User: The target is the DUF5648 domain-containing protein from Mycena pura.

Target sequence: MQFSVVILSALLCGFTARTSVPVPDTCGNNSDAVPLYITTGGIVNDCVLTTSNAAVTSLVGAQSFAFGGVSARVFPTQELSTMPMFLAYEVQNGDITDHLYTISVTEFDDAIAVGFRDGGIQGYIYPTQICGSVPYYRLYKPALTEHFYTVSETQQQSMVAAGWTDQGIMGYVLSPNCTD

Starting minibinder: MTKFNPWDRSPEGIQKFRQWNKEYAEEVGKKSPEKLAQLKELLRQLGKYDPDLKAFAEKNILQ

A model of the two together, with the target as the first chain:
């Protein structure tokens, strides 16, 4: 039919229903998803994910972070079949040194119990690969006390080769290159 | 410089963030062309995803 196009459309980042495969009733509306930005660096080696333009601007403009672009797209309010993505962040000597993002209540509670601070829910993502979602990999480097996040298998493999620990799939997100 | 809460998405929070960008461009950017260029490029990138931010930046910072 559509040579046409893989209509990608600025409108199509999962938003256009595929004519041959219906969108399940349990999926969020992809047009409601927002960019999850990634920033890296800072004085003490850290990685911050946020949907807030103001936070990115503060981190990059005032705190020596580098802007890494859009790492994923996530829902800002809970959609069907999604789970809260919790943030637990680590403070040492007055400096924030790490950001741990997880949909696991157990992992979040364990982090809080050892002194991480509650950063709240940063978005809502799928717990399994449904609704056109893709794996969101989490890496950790103990020497830096730093977590990192990517949908790119190539980047994941490169980081493992560079000594990062593969912590597996944190959850399932919408692609940052949302073509619908 | 105006202080803002990066997590405050109310109209007041957004206004403080916008005022901060204007002050940064004038106060820091006047002394450091590199930091001004970094701010401009960041706002262009974020503006791809936020039309209201794009409009603000084009009118007030990117001119």
């Amino acid at each position: 039919m559509q040579f046409s196009v893989v209509i990608l459309s600025a409108l199509l980042c999962g938003f256009t229903a595929r004519t041959s495969v219906p969108v399940p009733d349990t999926c969020g509306n992809n047009s409601d998803a927002v960019p999850l930005y990634i920033t890296t660096g800072g004085i003490v080696n850290d990685c911050v994910l946020t949907t807030s333009n103001a936070a990115v601007t503060s981190l990059v403009g005032a705190q020596s972070f580098a802007f890494g672009g859009v790492s994923a797209r996530v829902f800002p309010t809970q959609e069907l079949s999604t789970m809260p993505m919790f943030l637990a962040y680590e403070v040492q000597n007055g400096d924030i040194t790490d950001h741990l993002y997880t949909i696991s209540v157990t992992e979040f509670d364990d982090a809080i119990a050892v002194g991480f601070r509650d950063g709240g829910i940063q978005g809502y993502i799928y717990p399994t690969q449904i609704c056109g979602s893709v794996p969101y990999y989490r890496l950790y480097k103990p020497a830096l006390t730093e977590h990192f996040y990517t949908v790119s298998e190539t980047q994941q493999q490169s980081m493992v080769a560079a000594g990062w620990t593969d912590q597996g799939i944190m959850g399932y997100v919408l692609s940052p290159n949302c073509t619908d | 410089m105006t202080k803002f809460n990066p997590w405050d998405r109310s109209p007041e929070g957004i206004q403080k963030f916008r005022q901060w960008n204007k002050e940064y461009a004038e106060e820091v950017g006047k002394k450091s062309p590199e930091k001004l260029a970094q701010l401009k490029e960041l706002l262009r990138q974020l503006g791809k995803y936020d039309p209201d931010l794009k409009a603000f930046a084009e009118k007030n910072i990117l001119q």

The structures and binding changes discussed here are all computed predictions, not measurements.

Is binding better after Leu46→Trp in the binder, or not?

Advisor: Not better; it is predicted to be worse. Position 46 is in the binder's second helix, and the edit swaps an aliphatic side chain for a much larger aromatic one. Neither version has a reliable placement on the target, so contacts cannot explain the drop. The starting design remains the baseline.

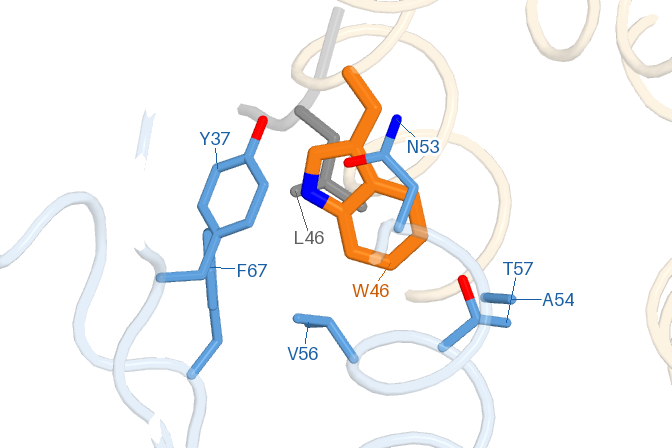
Leu46→Trp near target Tyr37, Asn53, Val56 and Phe67, with the old side chain gray, the new one orange and target residues blue. Dashes in these pictures mark polar contacts in a single prediction; the discussion ignores those that don't recur across predictions.

User: Is Leu46→Gly harmful or helpful?

Advisor: Harmful, the prediction suggests. Glycine removes the side chain and tends to destabilize helices, either of which might matter. The binder's placement is still uncertain, and Leu46 stays.

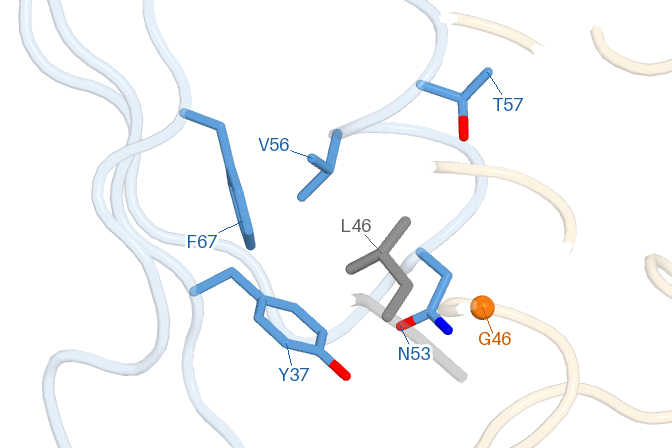
Leu46→Gly, shown with target Tyr37, Asn53, Val56, Thr57 and Phe67.

User: Could Leu46→Ser boost the binder's affinity for the target?

Advisor: No, it is expected to reduce binding. Again there is no dependable pose to interpret. With large aromatic, minimal and small polar replacements all faring worse, the position seems to prefer a medium-sized hydrophobic residue.

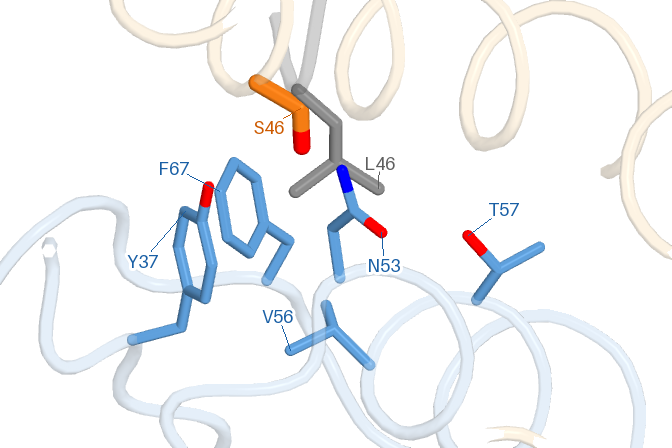
Leu46→Ser, shown with target Tyr37, Asn53, Val56, Thr57 and Phe67.

User: Would the Phe4→Val variant hurt the binder's grip on the target?

Advisor: No, predicted binding holds about steady. This shrinks a hydrophobic side chain in the loop near the binder's N-terminus. With the pose unresolved before and after, it reveals little about that loop, and the edit is not kept.

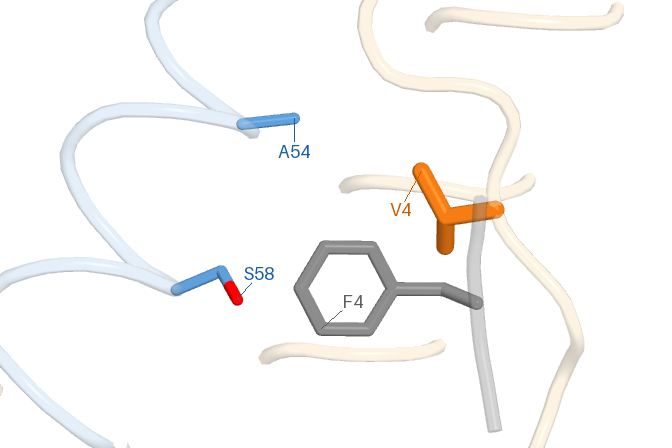
Phe4→Val, shown with target Ala54 and Ser58.

User: Is binding better after Tyr49→His, or not?

Advisor: Better, yes, according to the prediction. With tyrosine at this position in the second helix, the binder has no reliable placement. With histidine it does, and His49 rests against the target's Pro35 and Tyr37, both in strands, and Val70, in a loop. The smaller ring may fit this largely hydrophobic patch more easily, though there are no trustworthy earlier contacts to compare. This variant becomes the baseline.

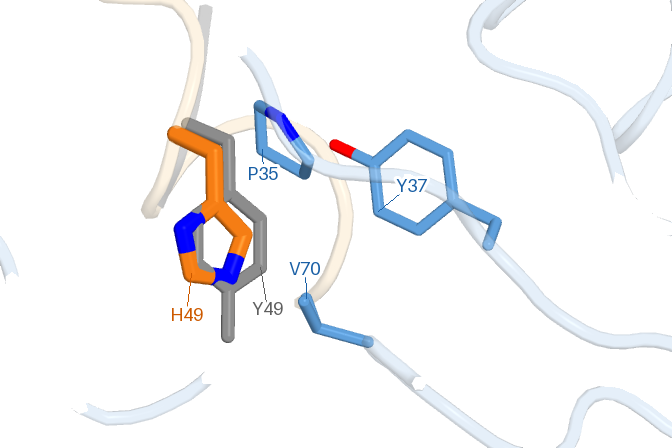
Tyr49→His, shown with target Pro35, Tyr37 and Val70.

User: Is Arg9→Gln harmful or helpful?

Advisor: Helpful, in the model. Arg9, in the binder's N-terminal loop, hydrogen-bonds to the backbone of target Thr51. Gln9 also bonds to Thr51 and additionally lies against Ser52, while binder Pro6 gains a backbone-to-backbone hydrogen bond with target Ala55. A shorter, neutral amide plausibly suits these small polar residues and lets the loop settle closer. Gln9 joins the baseline.

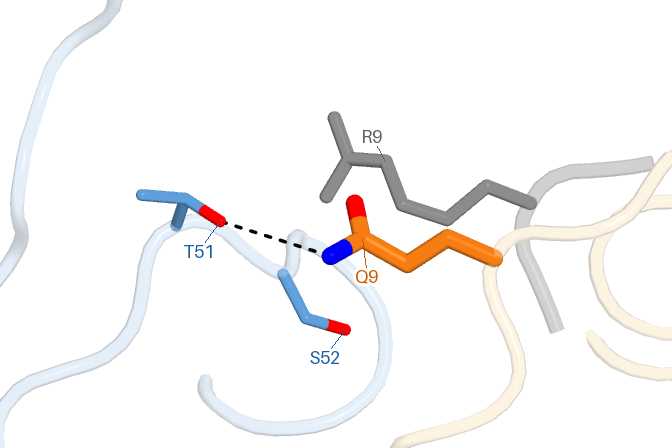
Arg9→Gln, shown with target Thr51 and Ser52.

User: Could Tyr24→Phe boost affinity?

Advisor: No, predicted binding stays roughly level. Tyr24, in the binder's first helix, only grazes target Gly61, and phenylalanine makes no consistent contact. The hydroxyl seems to contribute little in this baseline, which keeps Tyr24.

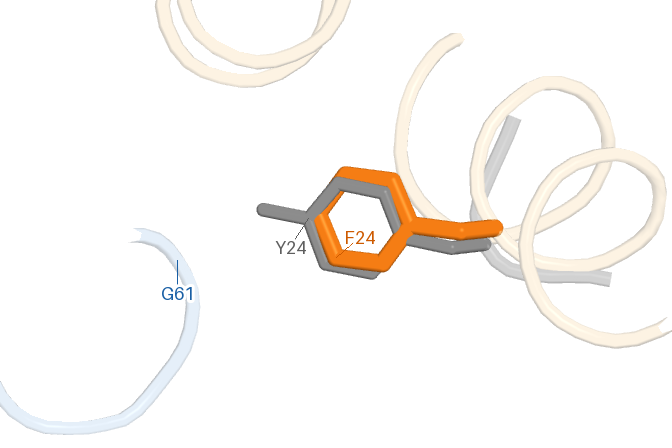
Tyr24→Phe, shown with target Gly61.

User: Would the Gln9→Lys variant hurt the binder's grip?

Advisor: Yes, it is predicted to weaken binding. Lysine only brushes target Thr51, giving up glutamine's hydrogen bond there and its packing against Ser52. The backbone bond from binder Pro6 to target Ala55 goes too, and new contact between binder Tyr24 and target Gly61 does not make up for it. As with arginine, a long, positively charged side chain seems a poorer match here. Gln9 stays.

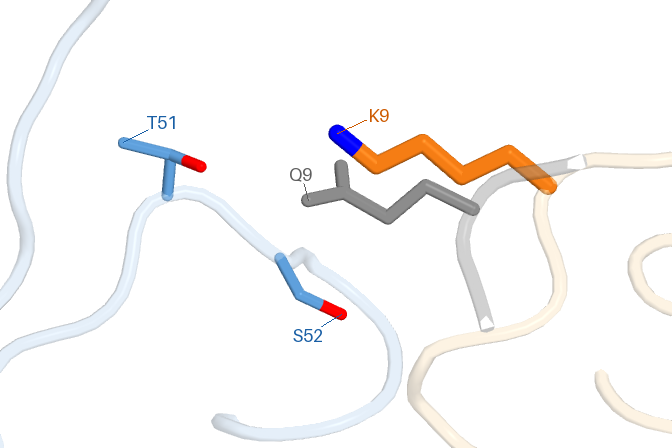
Gln9→Lys, shown with target Thr51 and Ser52.

User: Is binding better after Asp50→Asn, or not?

Advisor: Not better; it is modelled as worse. Asp50, in the loop after the binder's second helix, hydrogen-bonds to target Asn53, whereas asparagine hardly reaches it. A carboxylate is probably the stronger acceptor for that target amide. Binder Tyr24 picks up a hydrogen bond to the backbone of target Gly61, but the baseline keeps Asp50.

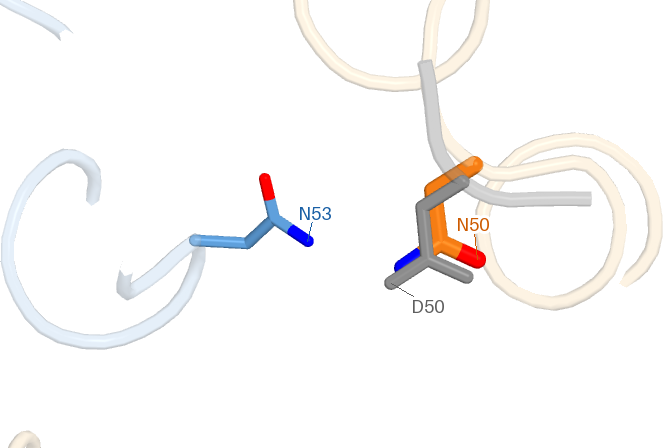
Asp50→Asn, shown with target Asn53.

User: Is Asn21→His harmful or helpful?

Advisor: Harmful, and the predicted loss is large. Asn21, in the first helix, makes only glancing contact with target Thr57, while histidine packs against it. That added contact does not explain the loss, though a rigid, polar ring might sit awkwardly against the target's helix. The edit is dropped.

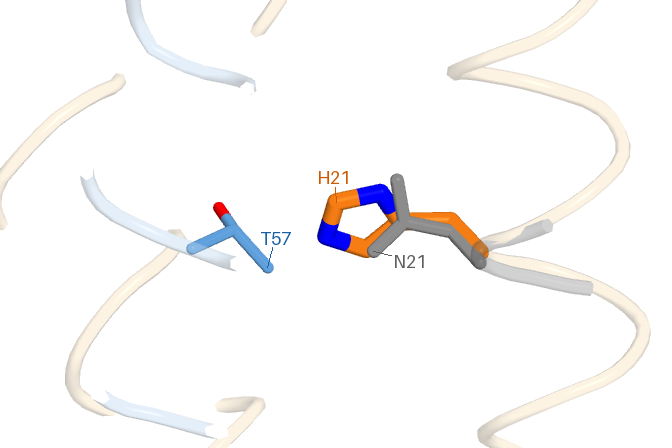
Asn21→His, shown with target Thr57.

User: Could His49→Trp boost affinity?

Advisor: No, binding is expected to stay about level. Tryptophan keeps histidine's contacts with target Pro35 and Val70, loses Tyr37, and reaches Arg73 and Cys178. The trade appears even. Since this larger ring is tolerated, size alone cannot explain why tyrosine fares worse here. His49 remains.

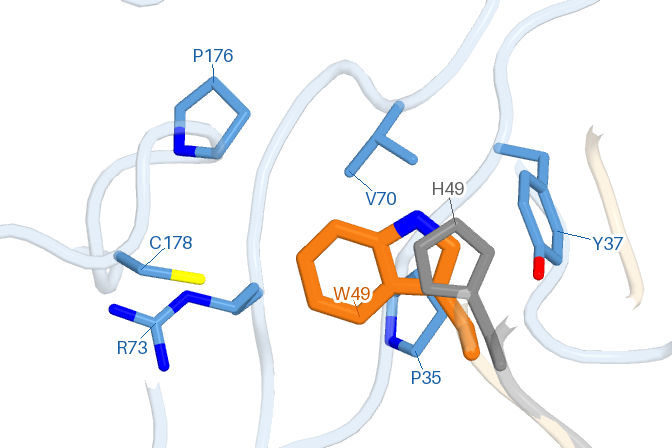
His49→Trp, shown with target Pro35, Tyr37, Val70, Arg73, Pro176 and Cys178.

User: Would a variant with both Gln9→His and Lys59→Glu hurt the binder's grip?

Advisor: Yes, the pair is predicted to weaken binding. His9 still lies against target Ser52 but lacks glutamine's hydrogen bond to Thr51, and binder Pro6 loses its backbone bond with target Ala55. Position 59, in the binder's third helix, has no lasting target contact with either charge. The loop changes are the more visible explanation, but the two edits cannot be separated, and neither is kept.

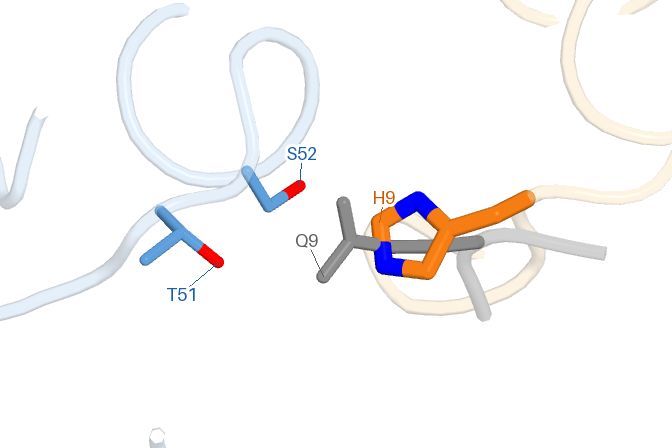
Gln9→His, shown with target Thr51 and Ser52.

User: Is binding better after Asn21→Leu, or not?

Advisor: Better, yes, and by a large predicted margin. Like asparagine, leucine only skims target Thr57, so the contact changes lie elsewhere. Binder Tyr24 now packs against target Gly61 and Ala62 and hydrogen-bonds to the Gly61 backbone, while binder Trp20 and Leu42 lose contact with Thr57.

Leucine favors helices more than asparagine or histidine does, and it is nonpolar, so it may steady the first helix and shift how it meets the target. This variant is the new baseline.

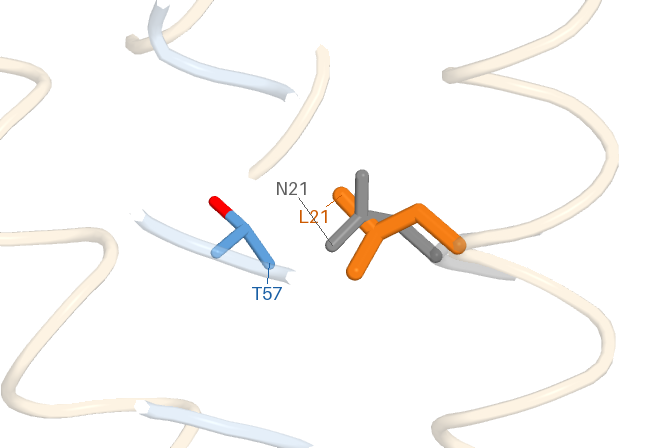
Asn21→Leu, shown with target Thr57.

User: Is Leu46→Tyr harmful or helpful?

Advisor: Harmful, with a large computed loss. In this baseline, Leu46 nestles among target Tyr37, Asn53, Val56 and Phe67. Tyrosine keeps the first three, loses Phe67, and adds hydrogen bonds to Thr57 and to the backbones of Asn53 and Thr57. Binder Trp20 gains contact with target Thr57, and binder Gln38 with target Val60, but binder Tyr24 loses its hold on Gly61 and Ala62.

The longer ring may prop the binder away from that end of the target's helix. Leu46 stays, as it does against tryptophan, glycine and serine.

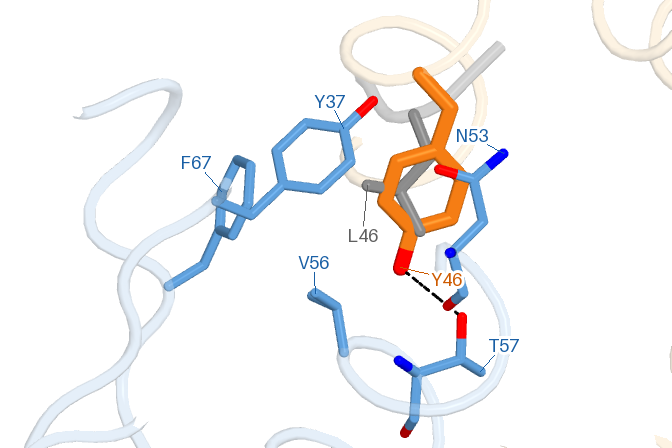
Leu46→Tyr, shown with target Tyr37, Asn53, Val56, Thr57 and Phe67.

User: Could Leu42→Tyr boost affinity?

Advisor: No, it is predicted to reduce binding sharply. Leu42, a helical turn before Leu46, sits against the target's hydrophobic Val60 and Phe67. Tyrosine retains both, extends to Val56 and Thr57, and hydrogen-bonds to Thr57, including its backbone. Yet binder Tyr24 again loses its packing on Gly61 and Ala62 and its bond to Gly61. Extra bulk here seems to disturb the wider fit more than the local bonds can repay, so Leu42 remains.

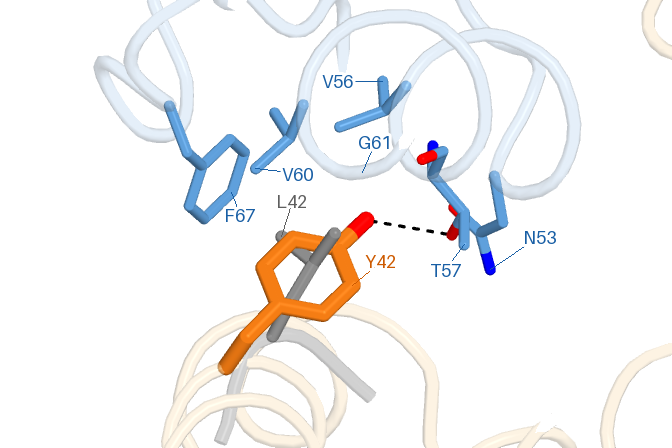
Leu42→Tyr, shown with target Asn53, Val56, Thr57, Val60, Gly61 and Phe67.

User: Would the Leu53→Ser variant hurt the binder's grip?

Advisor: No, binding should hold about steady in the prediction. The binder's Leu53, in its third helix, leans on the target's Asn53, and serine replaces that packing with a hydrogen bond to the same residue. The two interactions appear to be worth about the same, and the baseline is unchanged.

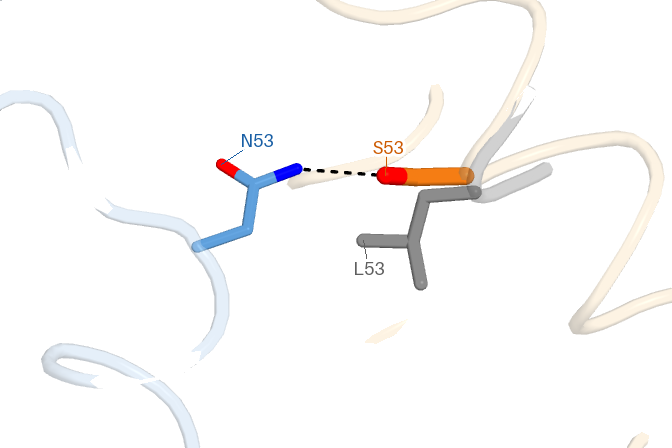
Binder Leu53→Ser, shown with target Asn53.

User: Is binding better after Tyr24→Phe together with Pro33→Ala, or not?

Advisor: Better, yes, as modelled. Phe24 gives up tyrosine's hydrogen bond to the backbone of target Gly61 but still covers Gly61 and Ala62, and binder Trp20 regains contact with target Thr57. Position 33, in the second helix, has no stable target contact as proline or alanine, so any effect there is probably indirect.

Tyr24→Phe alone makes little predicted difference in the earlier baseline, but that design has Asn21, so neither edit can take sole credit here. Both are carried forward.

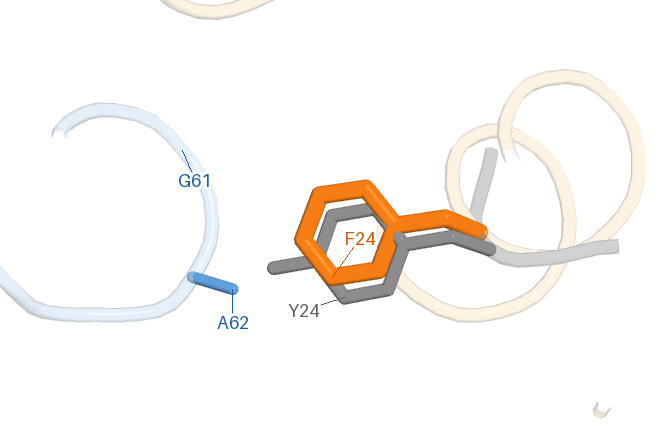
Tyr24→Phe, shown with target Gly61 and Ala62.

User: Which design is best overall, and what does this target want from a binder?

Advisor: The best carries Arg9→Gln, Asn21→Leu, Tyr24→Phe, Pro33→Ala and Tyr49→His. It is predicted to bind far better than the starting design, and its modelled interface is confident.

Its sequence is: MTKFNPWDQSPEGIQKFRQWLKEFAEEVGKKSAEKLAQLKELLRQLGKHDPDLKAFAEKNILQ

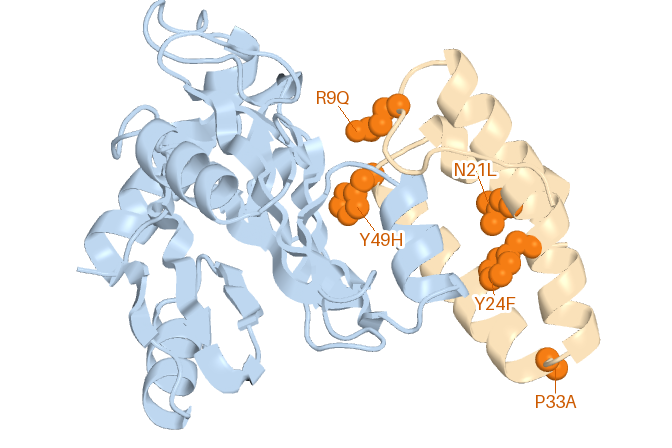
The whole final complex, with the target pale blue, the binder pale orange and side chains that differ from the start as orange spheres.

The predictions favor a binder that wraps the target's helix from Asn53 to Ala62 and covers the hydrophobic patch beside it. Leucines at binder positions 42 and 46 form the center, together meeting target Tyr37, Asn53, Val56, Val60 and Phe67, with binder Gln45 also against Phe67. At position 49, histidine or tryptophan suits the patch around target Pro35 and Val70.

On the binder's first helix, Phe17 covers target Asn53, Ala54 and Thr57, and Trp20 also meets Thr57. Leucine is favored at 21 despite its slight contact. An aromatic ring at 24 lies over target Gly61 and Ala62, and it need not carry a hydroxyl.

The favored polar contacts are specific: binder Gln9 to target Thr51, binder Asp50 to target Asn53, and the backbone of binder Pro6 to target Ser52 and Ala55, with binder Trp7 also resting on Ala55. Binder position 53 accepts leucine or serine.

The predictions argue against long, positively charged residues at binder position 9, histidine at 21, tyrosine at 42 or 49, and asparagine at 50. Position 46 does poorly with either bulky aromatics or very small residues. Above all, they disfavor adding bulk at the center, even with new hydrogen bonds, when it costs the binder its contact with target Gly61 and Ala62.